Student: What is the starting design, and how does it sit on its target?

Tutor: It is a helical minibinder of 76 residues, set against a STAS domain-containing protein from Streptomyces. All structures and outcomes here are computed predictions, with nothing measured in an assay.

Student: The target's sequence is: MDADAHLPVPPRPPAVVVVQGDMDLDTSAPLAESLLAAAHANPVVVLDTSGITFADSAFLNLLLQAHALTELRIAGPPHQLQRLLEMTGADAVLQLHPTVRAASSAVPLSDREAG

The starting binder's is: SYEEELEEDIRELAEQAEELERRAEERGEGDEKLRRRAKGLRRNAKFLEEFRDSVKDPEKLKKFLDSHGAFRRAFQ

Predicted structure:
Amino acid sequence: MDADAHLPVPPRPPAVVVVQGDMDLDTSAPLAESLLAAAHANPVVVLDTSGITFADSAFLNLLLQAHALTELRIAGPPHQLQRLLEMTGADAVLQLHPTVRAASSAVPLSDREAG
Amino acid sequence: SYEEELEEDIRELAEQAEELERRAEERGEGDEKLRRRAKGLRRNAKFLEEFRDSVKDPEKLKKFLDSHGAFRRAFQ
């Protein structure tokens, strides 16, 4: 069945979670509920961070929790968030994309590892 | 150097927090927002300070990683 060997798996659009505003210990709790639920339910989650106006280490901890549960793709990190990720070394661990479109189009790690 | 970059980042965060605290004391618009961001910047600085101190001492490193489980898992 040669055609099946070259048919792409029909893309299931990744779950996209959008976050806006300041993300700190107090303001990130509602996001934590929705993001972790999405991470449990989906093999890939795109987190659109382009609307974040400030982020602290509590938000970073949430990102790392989600990272442990799913293939988390961070889309559009604003400068202040990008600096936080750099200062902590998390930019070497988390998957960063410039836009939601780029993050949504990326090939799942499981497919790349399967080769 | 690595240690110099870490110390500079800690200082940068503390200076930014002090600036936001100063602006909040001047009672500008967004006073509560400035105070919350300042607290966030101080949490970021404290995180880096604890990490800096842990590099010098294996027992402090273990304590740091135990207190920051998600961070530990991500970097293993």

Which parts meet?

Tutor: Binder helix 1 brings D9 and E12 to the target's R83, and L13 to its M87. On helix 2, R36, R37 and R43 form salt bridges with the target's D24, D22 and D56, respectively. Binder N44 hydrogen-bonds to the target's S57 backbone, while binder L41, F47 and L48 rest against the target's F54, T88 and M87. Helix 4 lays A70 and F71 on the target's L64, and F75 on its G89, A90 and V93.

Student: Taking that design as the baseline, what does the binder change E12D do?

Tutor: The modelled interface holds about level, so the baseline stays. The shorter aspartate gives up the salt bridge to the target's R83, and binder R37 stops resting on target D22. Binder D9 also pairs with R83, which may make the lost bridge dispensable.

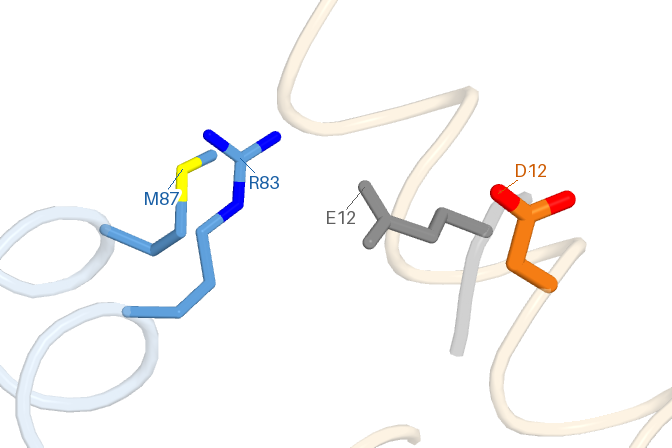
E12D beside target R83 and M87, with the old side chain gray, the new one orange and target residues blue. Dashes in these pictures mark polar contacts in a single prediction; some don't hold up in repeat predictions, and the text doesn't count them.

Student: What about K33R with A70L?

Tutor: The modelled interface deteriorates, and neither change is kept. R33 turns a glancing contact with the target's D22 into a salt bridge. L70 still meets target L64 and trades Q65 for A90, but binder F71 loses L64, and binder F75 loses G89 and A90. Leucine may crowd its neighbours off the target, though the pair leaves the blame uncertain.

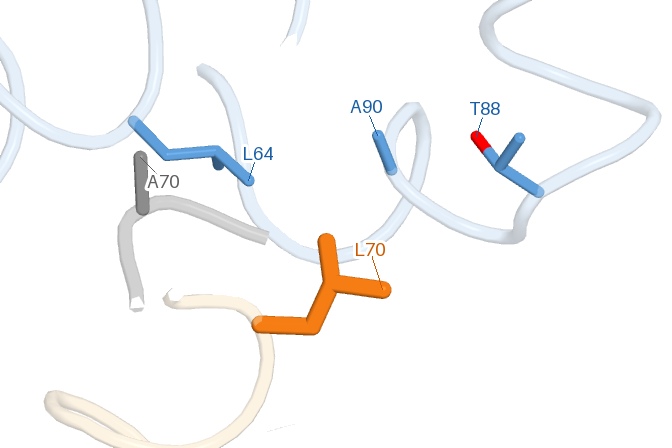
A70L near target L64, T88 and A90, with the old binder laid onto the new pose.

Student: And F71L, on helix 4?

Tutor: This mutant's modelled interface deteriorates, so F71 stays. Leucine still touches the target's L64, and binder R37 even gains target T53. The contacts don't explain the decline; perhaps the ring covers this hydrophobic surface more fully.

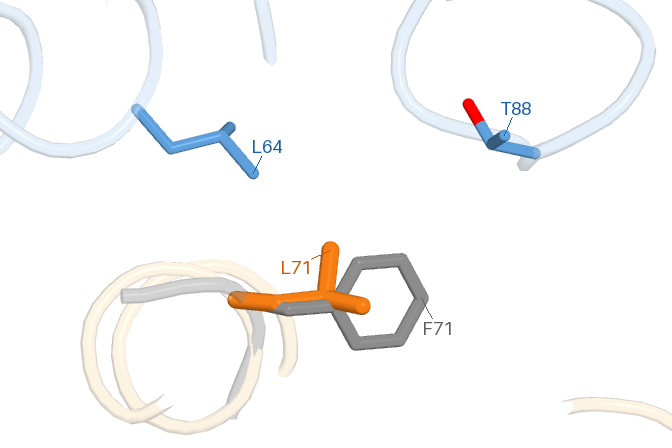
F71L with target L64 and T88.

Student: What does F47L do on helix 2?

Tutor: It improves the modelled interface and becomes the baseline. Phenylalanine lay against the target's T88, whereas leucine only grazes S57, L60 and T88, and binder F75 loses target A90. No firm new contact accounts for the gain, but a smaller side chain may let the helix settle more comfortably.

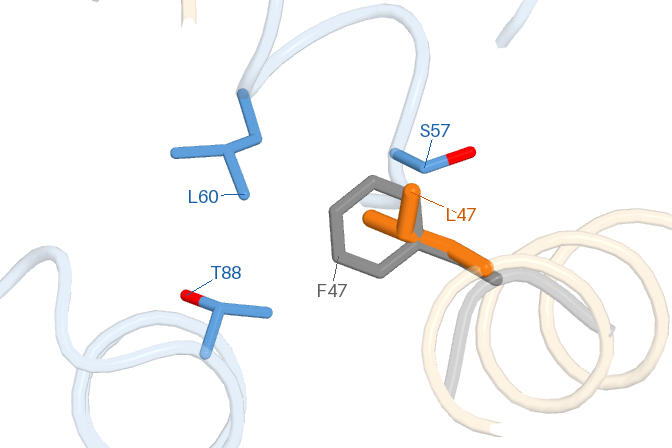
F47L among target S57, L60 and T88.

Student: Suppose N44H comes with F75M.

Tutor: The modelled interface deteriorates sharply, and the pair is dropped. The binder can no longer be placed reliably. N44 had bonded to the target's S57 backbone and touched D56 and L84, while F75 covered target G89 and V93. Losing either the polar anchor or the aromatic cover could be responsible.

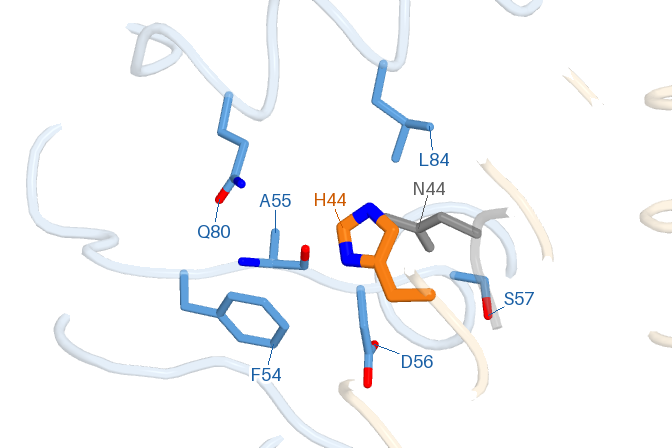
N44H with target F54, A55, D56, S57, Q80 and L84.

Student: How does Y2F fare, near the binder's N-terminus?

Tutor: The modelled interface deteriorates, so tyrosine remains. The change removes only a hydroxyl, and neither residue touches the target consistently, which leaves the result unexplained.

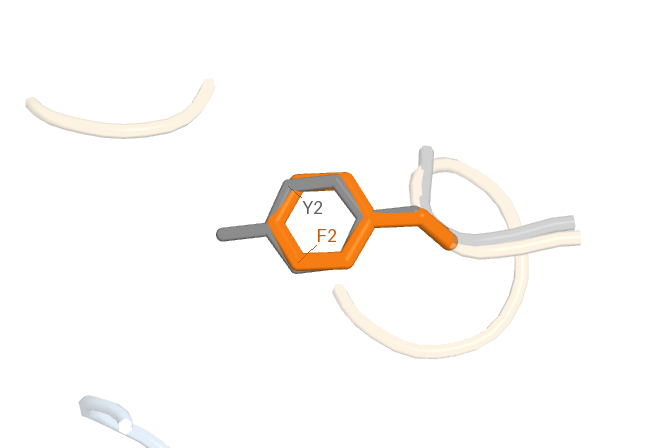
Y2F, with no target residue close enough to be drawn.

Student: What happens with D9E?

Tutor: Here the modelled interface improves, and E9 joins L47 in the baseline. Glutamate keeps the salt bridge to the target's R83 and the contact with M87, and now also lies along R83. Binder Y2 gains a hydrogen bond to the M87 backbone, binder L6 replaces L13 against M87, and binder N44 gains a bond to the target's A55 backbone, though R37 stops resting on target D22. The extra methylene plausibly lets helix 1 sit better while preserving the charge pair.

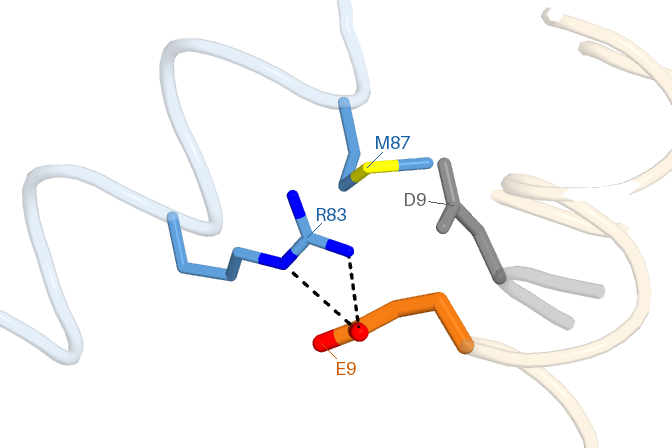
D9E beside target R83 and M87.

Student: And N44A together with L48E?

Tutor: The modelled interface deteriorates badly, with no dependable placement, so both are discarded. Alanine cannot supply the side-chain hydrogen bonds to the target's A55 and S57 backbone, and glutamate puts a charge where leucine met the target's nonpolar M87. Either might be enough.

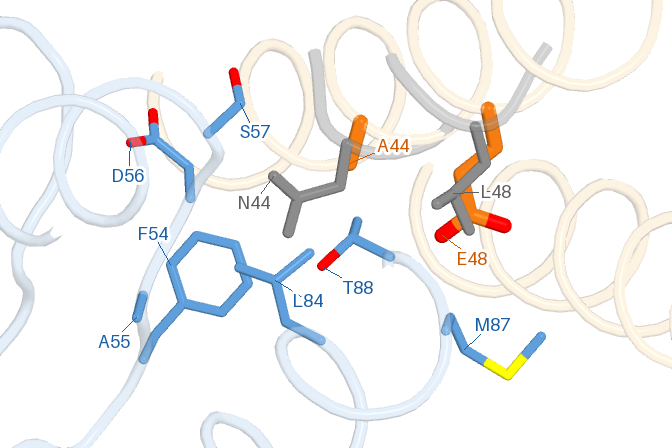
N44A and L48E laid onto the earlier design's pose, near target A55, D56, S57, L84 and M87.

Student: What about Y2I?

Tutor: The modelled interface is essentially unchanged, and the baseline stands. Isoleucine loses the hydrogen bond to the target's M87 backbone and makes no lasting contact, so that bond seems optional. Y2F fared worse on an earlier baseline, and the contacts don't say why the two differ.

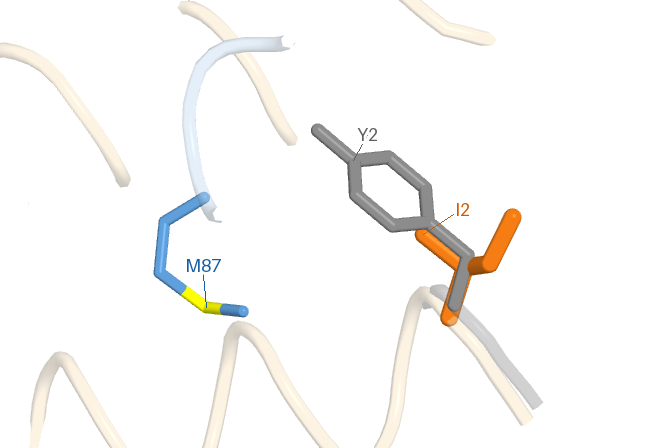
Y2I near target M87.

Student: Does L41K alter anything?

Tutor: It leaves the modelled interface about where it was, and L41 stays. Lysine rests against the target's F54 as leucine did. Its long hydrocarbon stem can probably serve the same purpose while the charged tip reaches water.

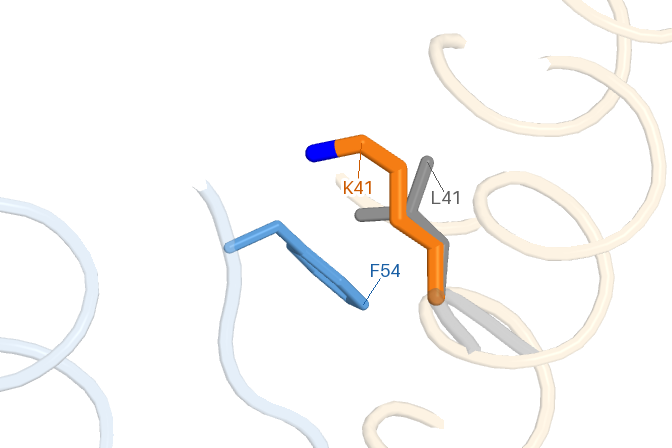
L41K against target F54.

Student: And R36K?

Tutor: There is no real shift in the modelled interface, so R36 remains. In this baseline arginine only brushes the target's D24 and D26. Lysine forms salt bridges with both, while binder R43 loses target L25. Exposed charge pairs compete with water, which may be why they add little.

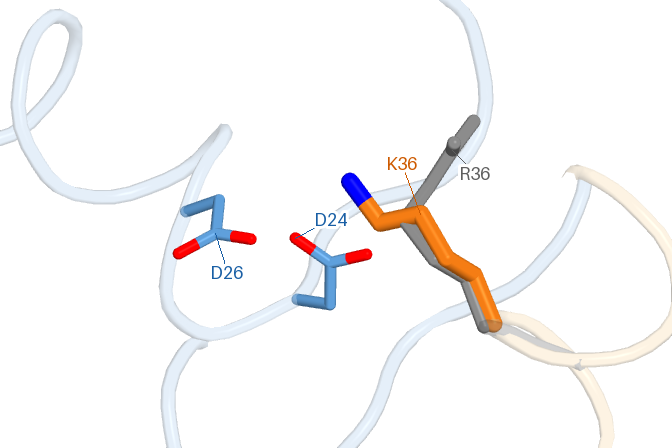
R36K beside target D24 and D26.

Student: What comes of L6Q with N44Q?

Tutor: A steep deterioration of the modelled interface, and neither is adopted. Q6 swaps nonpolar contact with the target's M87 for a hydrogen bond to its backbone. Q44 leaves target A55, D56 and S57, bonding to Q80 and touching L84 instead. Binder Y2 gains a bond to the target's E86 backbone and binder E5 meets M87, while R43 loses target L25. The longer amide may overshoot asparagine's backbone partners, but L6Q could share the cost.

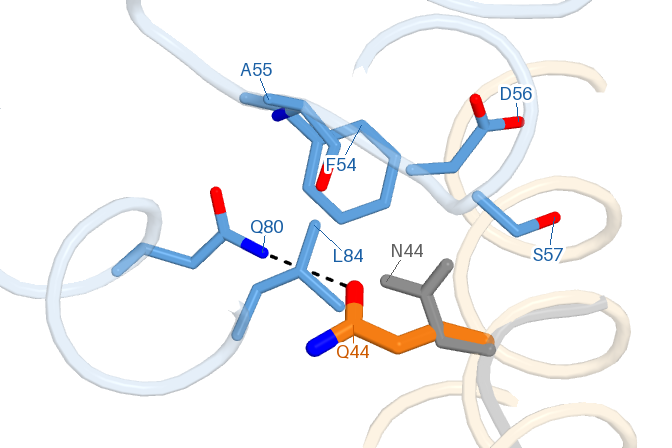
N44Q with target A55, D56, S57, Q80 and L84.

Student: How about N44Y and F71K?

Tutor: The modelled interface deteriorates severely, leaving the binder's position uncertain and the baseline as it was. Tyrosine is far bulkier than the asparagine that fitted against the target's A55, D56 and S57. Lysine brings a charge where binder F71, in this baseline, covers target L60, L64 and T88. Both look costly, and their effects can't be separated.

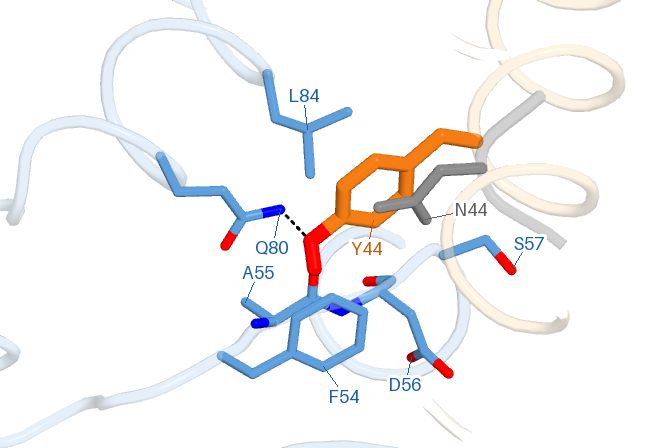
N44Y near target A55, D56, S57, Q80 and L84.

Student: What does A70Q do alone?

Tutor: It makes the modelled interface deteriorate greatly, so alanine stays. Glutamine keeps the target's L64 and adds Q65, so the contacts offer no obvious cause. Together with the mutant carrying A70L, this suggests there is little room here for a larger side chain.

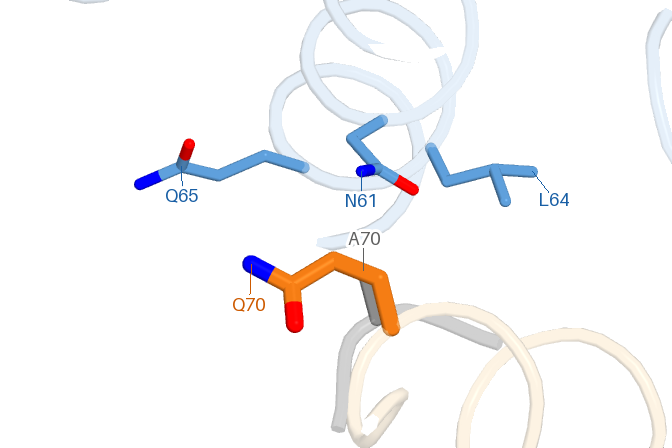
A70Q beside target N61, L64 and Q65.

Student: And L48D alone?

Tutor: The modelled interface deteriorates drastically, and the change is rejected. Leucine lay against the target's M87; with aspartate, no trustworthy arrangement emerges. Burying a carboxylate against nonpolar surface is probably too costly, which would also fit the mutant carrying L48E.

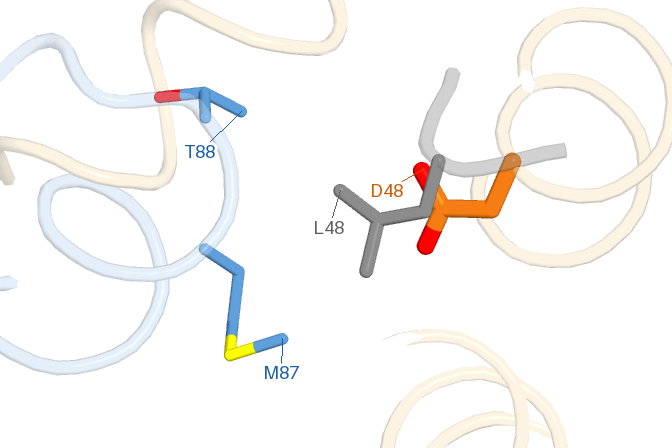
L48D laid onto the earlier design's pose, near target M87 and T88.

Student: What about N44K with A70N?

Tutor: Again the modelled interface deteriorates heavily, with no settled docking, and the baseline is retained. Lysine replaces the short amide bonded to the target's A55 and S57 backbone, and asparagine enlarges the side chain facing target L64. Given A70Q, the change at 70 might suffice, so this says little about lysine itself.

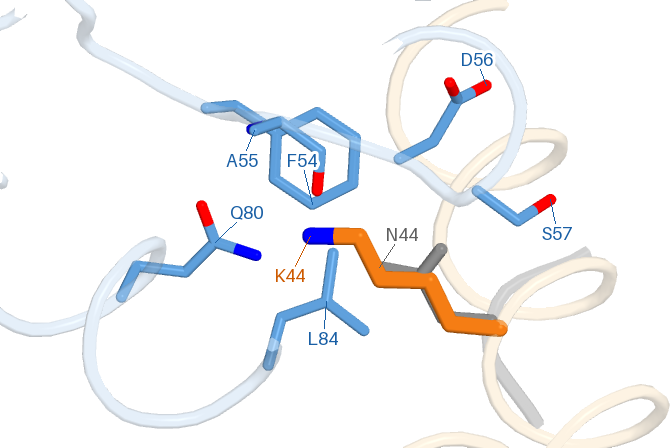
N44K laid onto the earlier design's pose, near target A55, D56, S57, Q80 and L84.

Student: How do L48M and G69P fare together?

Tutor: The modelled interface improves, and both enter the baseline. Methionine keeps the target's M87 and also reaches L84. Binder F51 gains target M87 and G89, and binder Y2 moves its hydrogen bond from the backbone of M87 to that of E86. Neither glycine nor proline at 69 holds a contact with the target. Flexible methionine may fill the hydrophobic patch better, and proline may stiffen the binder at helix 4, but neither can be credited alone.

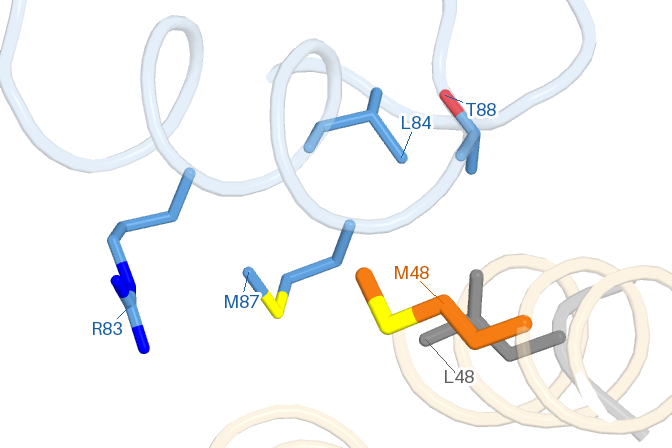
L48M among target R83, L84, M87 and T88.

Student: And F51W?

Tutor: The modelled interface stays much the same, so F51 is kept. Tryptophan retains the target's T88 and G89 but loses M87. The larger ring seems to be tolerated without adding anything.

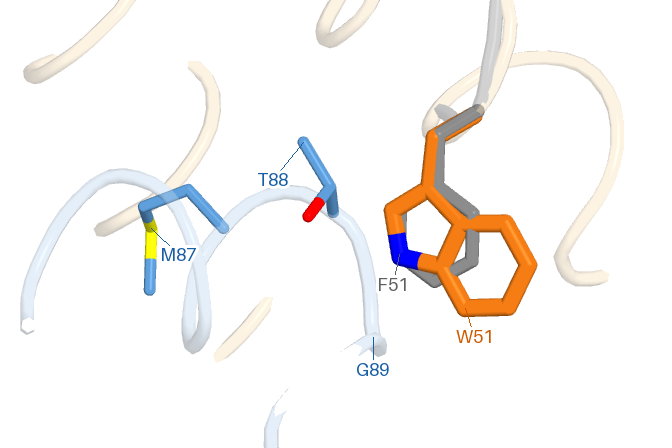
F51W beside target M87, T88 and G89.

Student: Which design is best overall?

Tutor: The baseline carrying D9E, F47L, L48M and G69P. Its modelled interface is greatly improved over the start, and is predicted with confidence.

Its sequence is: SYEEELEEEIRELAEQAEELERRAEERGEGDEKLRRRAKGLRRNAKLMEEFRDSVKDPEKLKKFLDSHPAFRRAFQ

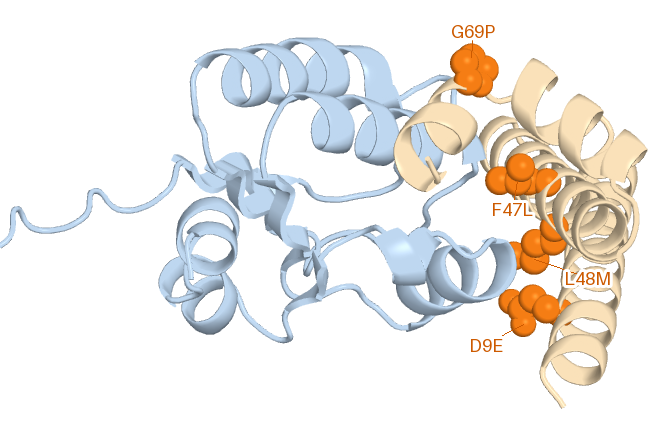
The whole final complex, with the target pale blue, the binder pale orange and side chains that differ from the start as orange spheres.

Student: So what does this target want from a binder?

Tutor: The predictions favor nonpolar cover over the target's L84, M87 and T88, supplied by binder L6, L47, M48 and F51. Leucine does better than phenylalanine at 47, and position 48 suits leucine or methionine. On helix 4 they favor a small A70 and an aromatic F71 against target L64, with F75 retained over target G89 and V93.

Among polar contacts, they favor glutamate at binder position 9, paired with target R83, and asparagine at 44, bonded to the target's A55 and S57 backbone. Every mutant replacing N44 fares far worse, although each also carries another change. Binder R36, R37 and R43 complement the target's acidic D26, D22 and D56, and positions 12, 36, 41 and 51 tolerate the alternatives tried.

The things to avoid are an acid at 48, a larger side chain at 70, loss of the ring at 71 and, probably, any replacement of N44.